Target, primosomal replication protein N from Pseudomonadota: MSRRTLGTNLLVIDGEVVQIETLRYTPAGIPLLSFVLRHLSEQVEAGMQRRVECDVNAMVMGPLAEKSQSIKVGEFVKASGFLAKRSLKSTQLVMHINTLDAI
Starting binder, a nanobody numbered straight along its chain: QVQLVETGGGLVQAGGSLRLSCAASGNTDFLLMMGWFRQAPGKQRELVAAIYINGIIDYADSVKGRFTISRDNTKGSVYLQMNSLKPEDTAVYYCAAILWDDEGELVEYWGRGTQVTVSS

The predicted pose of the binder on its target:
């Protein structure tokens, strides 16, 4: 697909790692790490303060996955990346991680 | 379904260059990674270079600074520019792609490979 500016898809979010799978490898040996971030914040919506609680499914592939495998449940992280469907017919979204840092 | 076809292999003297091409056809909408692997006789297949959907590029230490992976977004083709070739780069080079299938499972597709032979 030709890359044209079709829209913005950037998510920056922090949260607690509440679930993390053991680092796994594709048959080709490409590392893959999947985890769940629990986000808690207070936001302003329609002029009123509101608590926001949500869990974000996240994944990372390649060298960042190996670098990140030491992250433990209970740890707080800040992530950036983009959202995409898990598959063509899925309504589930997965955050594809570009950066991941402990905070 | 995805099909991958490698071209550009051959015989070259040490210090020379080759450019490998991988043409991808089929549905690549949920592509996660494309890359090059190699396997020399009697050795395990190893990653040479990968380009991930998030923009990260990864190289094996043994080729860093000599090889460059690139992708043509319009064609979905992936290239490997190999400079300063050494006899130890002799191997069959395979193009690979990883993507989500329609059911959300990871699948890998492989080309048939192209021989690269570097003579001393």
């Amino acid at each position: 697909m030709s890359r044209r500016t079709l829209g913005t898809n950037l998510l920056v979010i922090d949260g607690e790692v509440v679930q993390i799978e053991t680092l796994r490898y594709t048959p080709a040996g490409i590392p893959l790490l999947s985890f769940v971030l629990r986000h808690l914040s207070e936001q302003v919506e329609a002029g009123m303060q509101r608590r926001v609680e949500c869990d974000v499914n996240a994944m990372v592939m390649g060298p960042l996955a190996e670098k990140s495998q030491s992250i433990k449940v209970g740890e707080f992280v800040k992530a950036s990346g983009f959202l995409a469907k898990r598959s063509l017919k899925s309504t589930q979204l997965v955050m594809h991680i570009n950066t991941l840092d402990a905070i | 379904q995805v099909q991958l076809v490698e071209t550009g292999g051959g015989l070259v003297q040490a210090g020379g260059s080759l450019r490998l091409s991988c043409a991808a056809s089929g549905n690549t909408d949920f592509l996660l990674m494309m890359g090059w692997f190699r396997q020399a006789p009697g050795k395990q297949r190893e990653l040479v270079a990968a380009i991930y959907i998030n923009g990260i590029i990864d190289y094996a230490d043994s080729v860093k600074g000599r090889f460059t992976i690139s992708r043509d977004n319009t064609k979905g083709s992936v290239y490997l520019q190999m400079n300063s070739l050494k006899p130890e780069d002799t191997a069959v080079y395979y193009c690979a792609a990883i993507l989500w299938d329609d059911e959300g499972e990871l699948v890998e597709y492989w080309g048939r490979g192209t021989q690269v032979t570097v003579s001393s």

Every structure and every binding outcome below is computed, and nothing here has been measured at the bench.

## Trial 1: I56L/L106V

When you have a moment, I would like to know how the I56L/L106V variant, with one replacement in CDR2 and one in CDR3, compares with the parent (here, the starting design) in its affinity for the target.

Result: It is predicted to match the parent closely, so the parent stays. I56 only grazes the target's P63, L64 and N98, and L106 has similarly light contact with the target's R24 and L32. Neither new side chain is placed reliably by the model. Both replacements swap one greasy side chain for another at lightly used positions, which may be why little changes.

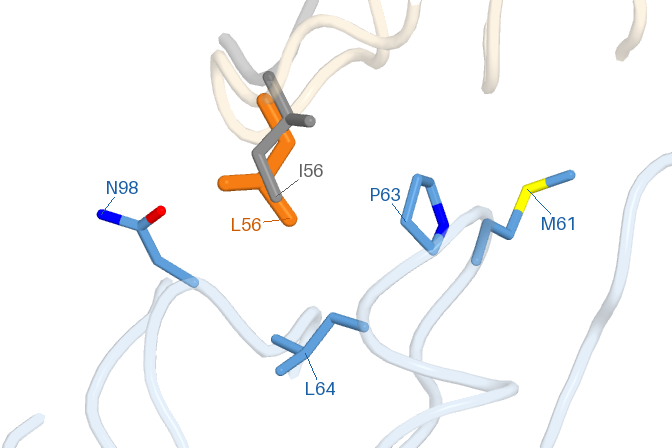
I56L in close-up, with the old side chain gray, the new one orange and the target's M61, P63, L64 and N98 blue. In every panel, a dashed line is a polar contact in that particular model; a bond that most other predictions lack is treated as absent in the text.

## Trial 2: L32W

How does L32W, in CDR1, alter the way the binder recognises the target?

Result: Recognition is predicted to worsen, and the parent keeps L32. That leucine rests against the target's M61, a contact between two greasy side chains. The model cannot settle on a position for W32, so its new contacts are unknown. Tryptophan is far larger than leucine, and the likely trouble is a lack of room for it.

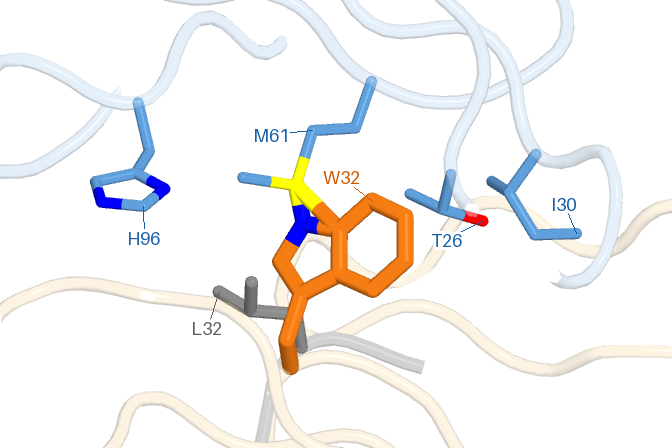
L32W beside the target's T26, I30, M61 and H96.

## Trial 3: E108I

Give me a call on E108I, a replacement in CDR3: keep, cut, or indifferent?

Result: Cut; binding is predicted to worsen, and the parent is unchanged. The E108 side chain hydrogen-bonds to the target's T26 and to the backbone of its A28, while also lying against P27 and A28. I108 has no dependable modelled position. Isoleucine is uncharged and cannot hydrogen-bond through its side chain, so losing those bonds probably accounts for the drop.

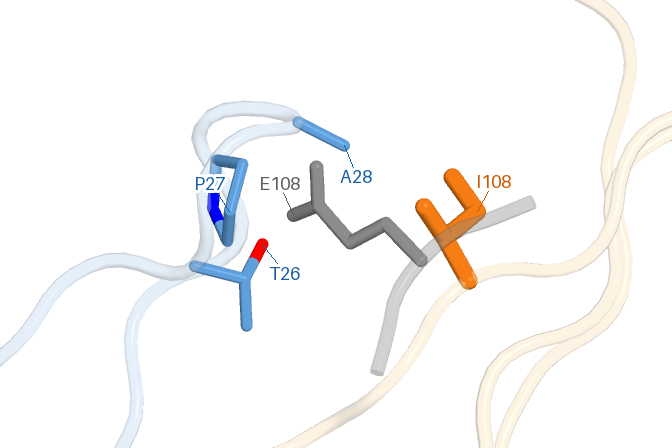
E108I beside the target's T26, P27 and A28.

## Trial 4: I98M/E103D

Indicate whether I98M/E103D, a pair of CDR3 replacements, raises, lowers, or preserves binding to the target.

Result: The prediction is that it lowers it, so the parent carries on as before. I98 nestles against the target's T26, I30 and M61, whereas E103 makes only slight contact with S87. The model is unsure where either new side chain goes. Both replacements are mild, one greasy for greasy and one acid for acid. The contacts do not explain the loss, and the pair does not show which change matters.

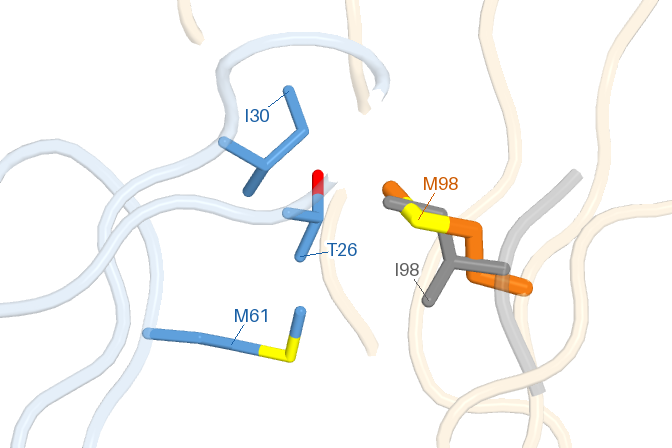
I98M beside the target's T26, I30 and M61.

## Trial 5: Y52L/D101K

I only have budget for variants that improve binding. Does Y52L/D101K, which changes CDR2 and CDR3 together, qualify?

Result: It doesn't; binding is predicted to go down, and the parent stays. Y52 lies across the target's I30, M61, G62 and P63, a broad patch for one side chain. D101 just reaches S87. Neither L52 nor K101 has a trustworthy position. Leucine lacks tyrosine's wide ring, which may cost contact, but the charge reversal at 101 could also contribute, and this trial cannot separate them.

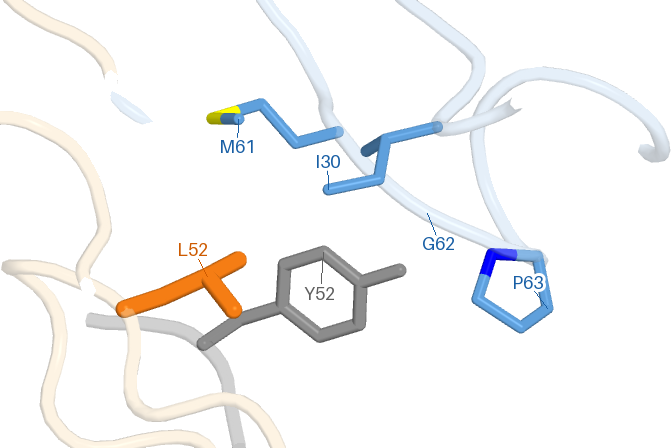
Y52L beside the target's I30, M61, G62 and P63.

## Trial 6: L32F

When comparing with the parent, could you kindly tell me if the L32F version, changed in CDR1, has improved binding to the target?

Result: No, binding is predicted to have declined, and L32 remains in the parent. The contact at stake is again the one between the binder's L32 and the target's M61. F32 is not placed with confidence. Phenylalanine is as greasy as leucine but bulkier and flat, so size or shape is a likelier cause than polarity, as it could be for tryptophan here.

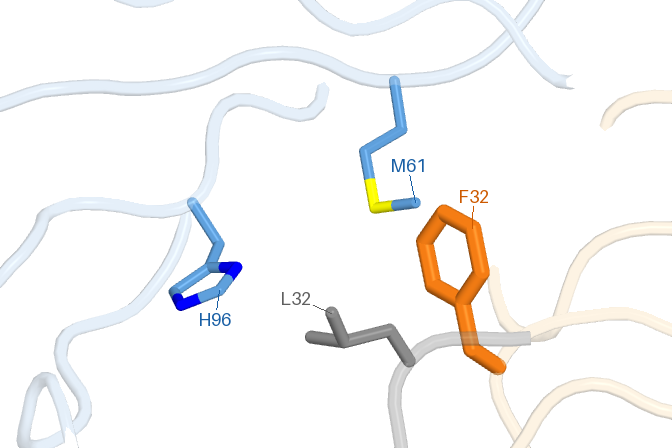
L32F beside the target's M61 and H96.

## Trial 7: I56Q

When you have a moment, I would like to know how the I56Q variant, a single CDR2 replacement, compares with the parent in its affinity for the target.

Result: It is predicted to outperform the parent, and becomes the new parent. I56 had only light contact with the target's P63, L64 and N98. The Q56 side chain hydrogen-bonds to the backbone of M61 and L64 and also rests on L64. A polar side chain that can pair with exposed backbone plausibly does more here than a greasy one with little to hold.

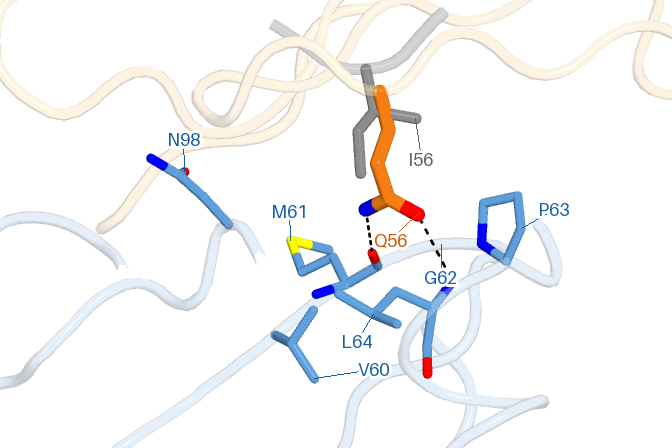
I56Q beside the target's V60, M61, G62, P63, L64 and N98.

## Trial 8: I53V/L106I

How does I53V/L106I, one replacement in CDR2 and one in CDR3, alter the way the binder recognises the target?

Result: Recognition is predicted to be essentially unchanged, and the parent stays. V53 keeps the contact that I53 makes with the target's F82. At 106, the leucine's light touch on T26 and L32 of the target gives way to firmer contact between I106 and that same L32. Greasy character is preserved at both positions, which fits a level outcome.

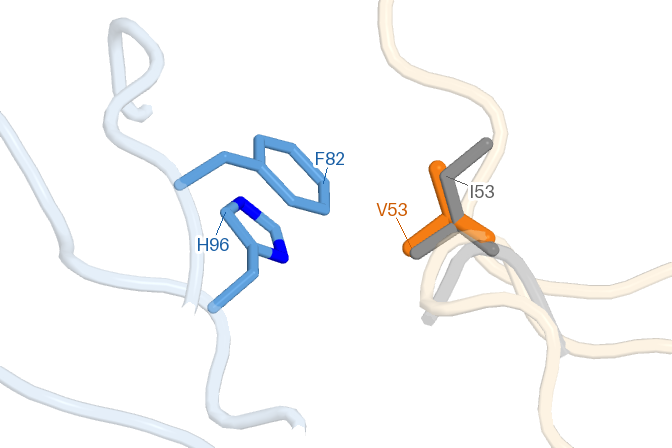
I53V beside the target's F82 and H96.

## Trial 9: Y52I/D102N

Give me a call on Y52I/D102N, which joins a CDR2 replacement to a CDR3 one: keep, cut, or indifferent?

Result: Cut; binding is predicted to worsen by a large margin, and the parent is retained. Y52 covers the target's I30, M61, G62 and P63. D102 hydrogen-bonds through its own backbone to S87 and lies against K89. Both replacements are left without a reliable position. Isoleucine has no ring and asparagine no charge, so either loss could hurt, and the trial does not divide the blame.

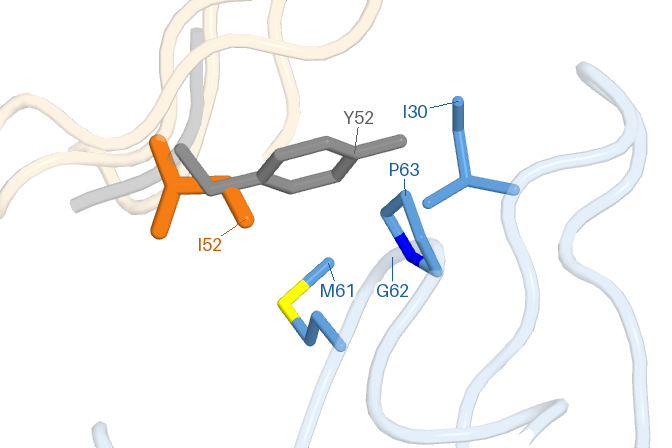
Y52I beside the target's I30, M61, G62 and P63.

## Trial 10: W100F/V107A

Indicate whether W100F/V107A, both in CDR3, raises, lowers, or preserves binding to the target.

Result: The prediction is that it raises it, and this variant becomes the parent. W100 sits against the target's M59 and R86, and F100 keeps both contacts with a smaller ring. Position 107 has no lasting contact with the target before or after. The listed contacts therefore do not explain the gain, and neither replacement can be credited alone.

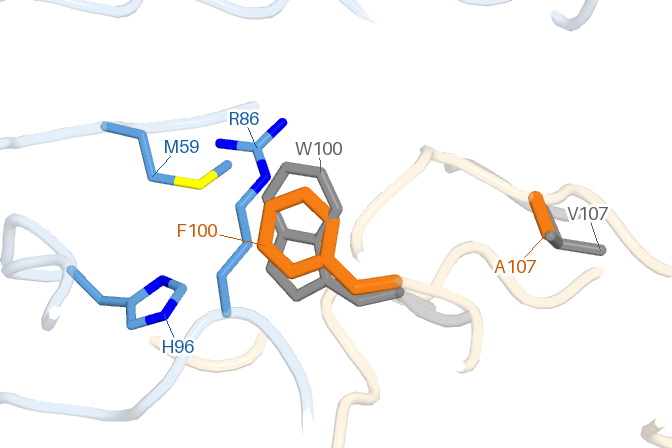
W100F/V107A, with the target's M59, R86 and H96.

## Trial 11: G104S

I only have budget for variants that improve binding. Does G104S, in CDR3, qualify?

Result: It doesn't; binding is predicted to go down sharply, and G104 stays in the parent. The glycine's backbone hydrogen-bonds to the target's R86. S104 loses that bond and lies against R86 instead. Elsewhere F100 gains contact with S87 and D102 gains a salt bridge with K89, while F30 lets go of R86. Glycine's backbone is unusually flexible, so a side chain here may disturb the loop, though the contact changes alone do not settle it.

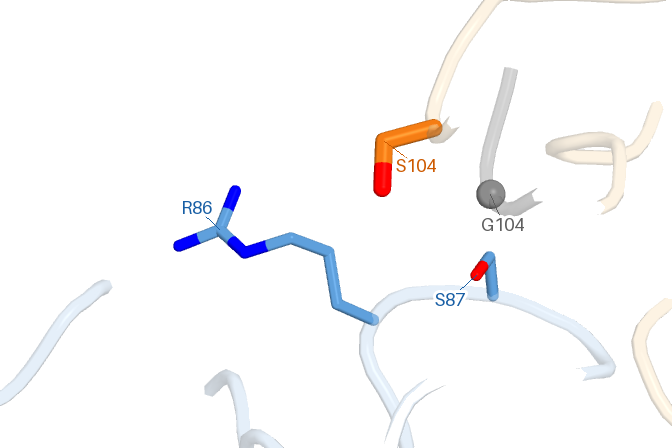
G104S beside the target's R86 and S87.

## Trial 12: N54Y

When comparing with the parent, could you kindly tell me if the N54Y version, changed in CDR2, has improved binding to the target?

Result: No, binding is predicted to have declined heavily, and the parent holds. The N54 side chain hydrogen-bonds to the backbone of the target's I97 and rests against N98. The model finds no steady home for Y54. Tyrosine is much larger than asparagine, so crowding is a reasonable suspicion.

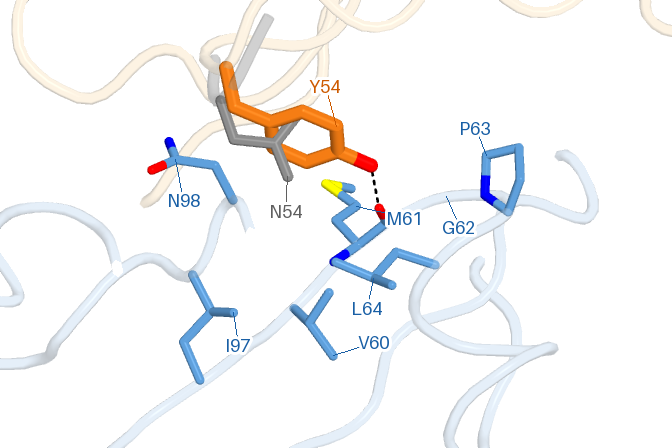
N54Y beside the target's V60, M61, G62, P63, L64, I97 and N98.

## Trial 13: I98T

When you have a moment, I would like to know how the I98T variant, a single CDR3 replacement, compares with the parent in its affinity for the target.

Result: It is predicted to fall far short of the parent, which keeps I98. The isoleucine fills a spot against the target's T26, I30 and M61. T98 cannot be placed with confidence. Threonine is smaller and carries a polar hydroxyl, probably a poor exchange beside side chains as greasy as I30 and M61.

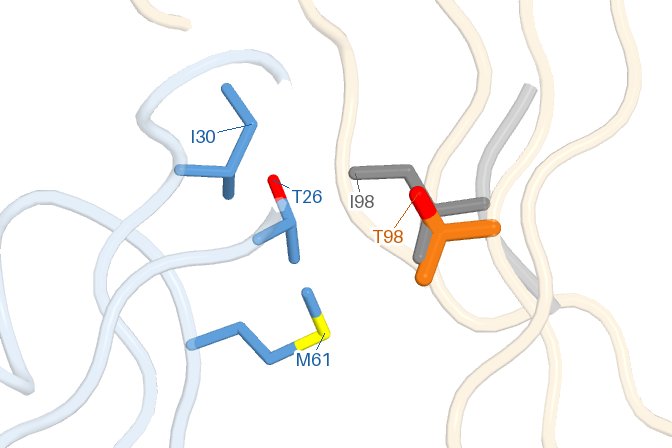
I98T beside the target's T26, I30 and M61.

## Trial 14: Y52L

How does Y52L, this time the only replacement and again in CDR2, alter the way the binder recognises the target?

Result: Recognition is predicted to worsen greatly, and the parent stays. Y52 still spans the target's I30, M61, G62 and P63, and L52 has no firm modelled position. With nothing else altered, the loss belongs to this position. Leucine is greasy but has no aromatic ring, which suggests that the ring is what this patch rewards.

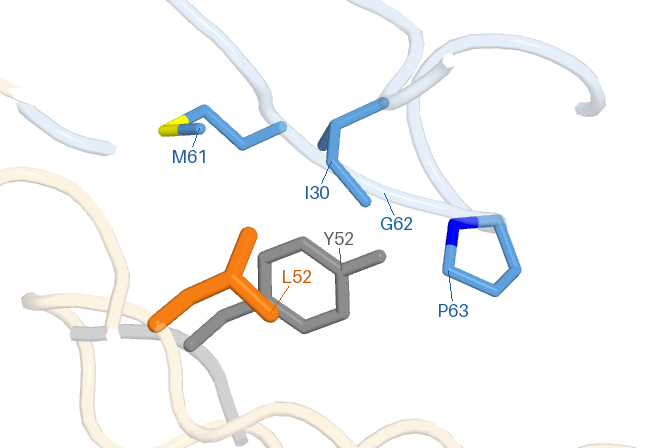
Y52L, made alone, beside the target's I30, M61, G62 and P63.

## Trial 15: N54V/L106V

Give me a call on N54V/L106V, pairing a CDR2 replacement with a CDR3 one: keep, cut, or indifferent?

Result: Keep; binding is predicted to improve, and this variant is the new parent. V54 gives up the asparagine's hydrogen bond to the backbone of I97 but rests against the target's F82, H96, I97 and N98. V106 settles against the target's L32, which L106 only brushed. The Q56 side chain trades its bonds to the backbone of M61 and L64 for one to the backbone of N98. Wider greasy contact may outweigh the lost bond, but the two replacements are not separated.

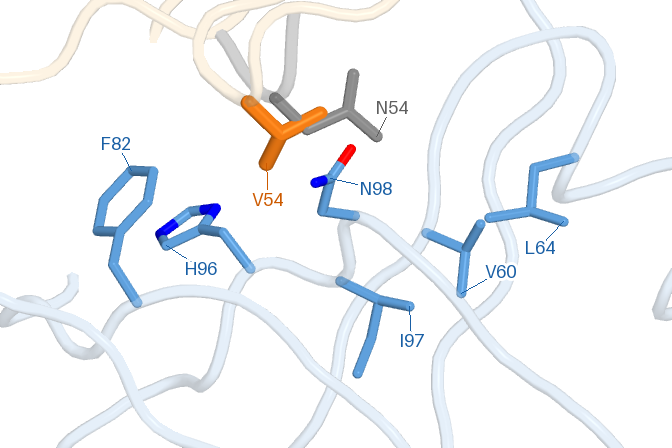
N54V beside the target's V60, L64, F82, H96, I97 and N98.

## Trial 16: I53T/F100W

Indicate whether I53T/F100W, with changes in CDR2 and CDR3, raises, lowers, or preserves binding to the target.

Result: The prediction is that it lowers it severely, so the parent remains. T53 still meets the target's F82, and W100 still meets M59, R86 and H96, just as the parent's side chains do. The losses lie elsewhere: F30 leaves R86, and Q56 drops its bond to the backbone of N98. Threonine's polarity beside F82 or tryptophan's extra bulk could be at fault, and the pair leaves that open.

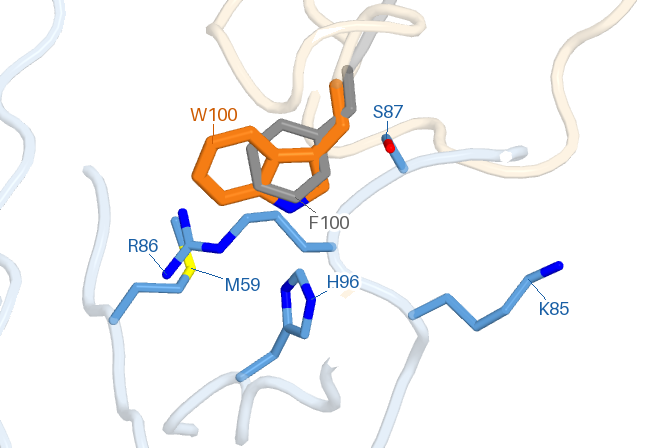
F100W beside the target's M59, K85, R86, S87 and H96.

## Trial 17: L32G

I only have budget for variants that improve binding. Does L32G, in CDR1, qualify?

Result: It doesn't; binding is predicted to go down steeply, and L32 stays. In this parent L32 lies against the target's M59 and M61, while G32 keeps only a faint contact with M61. F37 and L47 also lose the target's I30, and I98 loses M61. A few new contacts, such as F100 on M61, do not make up for it. Glycine has no side chain to fill the space, the likely root of the loss.

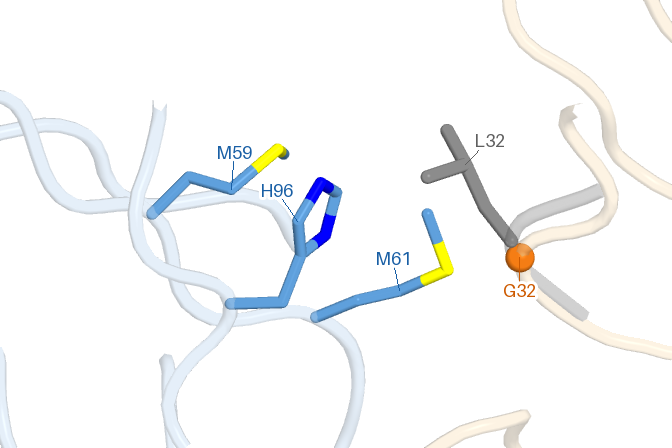
L32G beside the target's M59, M61 and H96.

## Trial 18: F30W/V54L

When comparing with the parent, could you kindly tell me if the F30W/V54L version, changed in CDR1 and CDR2, has improved binding to the target?

Result: No, binding is predicted to have declined badly, and the parent stands. F30 rests against the target's K85, R86, S87 and L88, and V54 against F82, H96, I97 and N98. Neither W30 nor L54 is placed reliably. Both replacements are larger than what they replace, so crowding is possible at either position, with no way to tell which matters more.

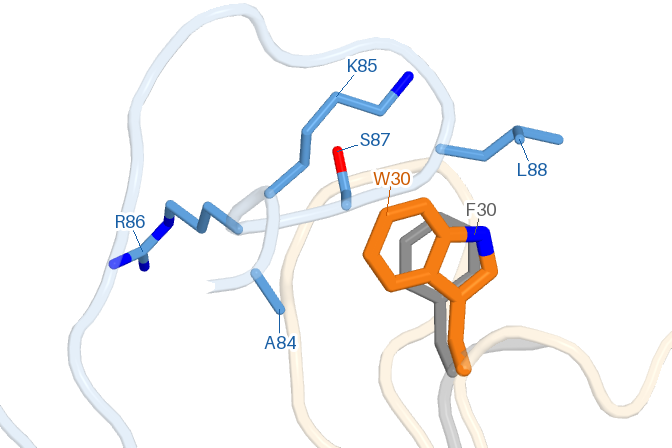
F30W beside the target's A84, K85, R86, S87 and L88.

## What this target wants from a binder

The best design is the parent that emerged from N54V/L106V. It carries I56Q, W100F, V107A, N54V and L106V, and is predicted to bind far better than the starting design.

Final binder: QVQLVETGGGLVQAGGSLRLSCAASGNTDFLLMMGWFRQAPGKQRELVAAIYIVGQIDYADSVKGRFTISRDNTKGSVYLQMNSLKPEDTAVYYCAAILFDDEGEVAEYWGRGTQVTVSS

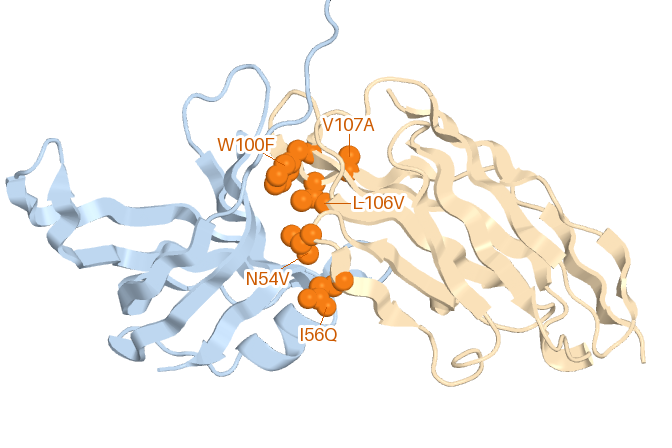
The whole final complex, with the target pale blue, the binder pale orange and the side chains that differ from the start as orange spheres.

The predictions favor a greasy centre with a few well-placed polar contacts around it. Against the target's M59 and M61, position 32 wants leucine: tryptophan and phenylalanine both lose, and glycine loses heavily. Position 98 wants isoleucine against T26, I30 and M61. Threonine is costly there, and methionine looks unhelpful, though it was tried only alongside E103D. Position 52 wants tyrosine across I30, M61, G62 and P63, since leucine alone is a large loss.

At the edge of CDR2, glutamine at 56 is favored for its hydrogen bonds to the target. Position 54, near F82, H96, I97 and N98, seems to suit compact valine. Tyrosine fails there, and leucine fared badly in company with F30W. Position 53 tolerates valine against F82, while threonine is doubtful, having been tried only with F100W.

In CDR3, keep glutamate at 108 for its bonds to T26 and the backbone of A28, and glycine at 104, whose own backbone bonds to R86. Phenylalanine at 100 is favored over tryptophan, but only in paired trials. Position 106 accepts leucine, isoleucine or valine.

Above all, the predictions advise against adding bulk at 32 or 54, placing a polar side chain at 98, or removing the ring at 52 or the acid at 108.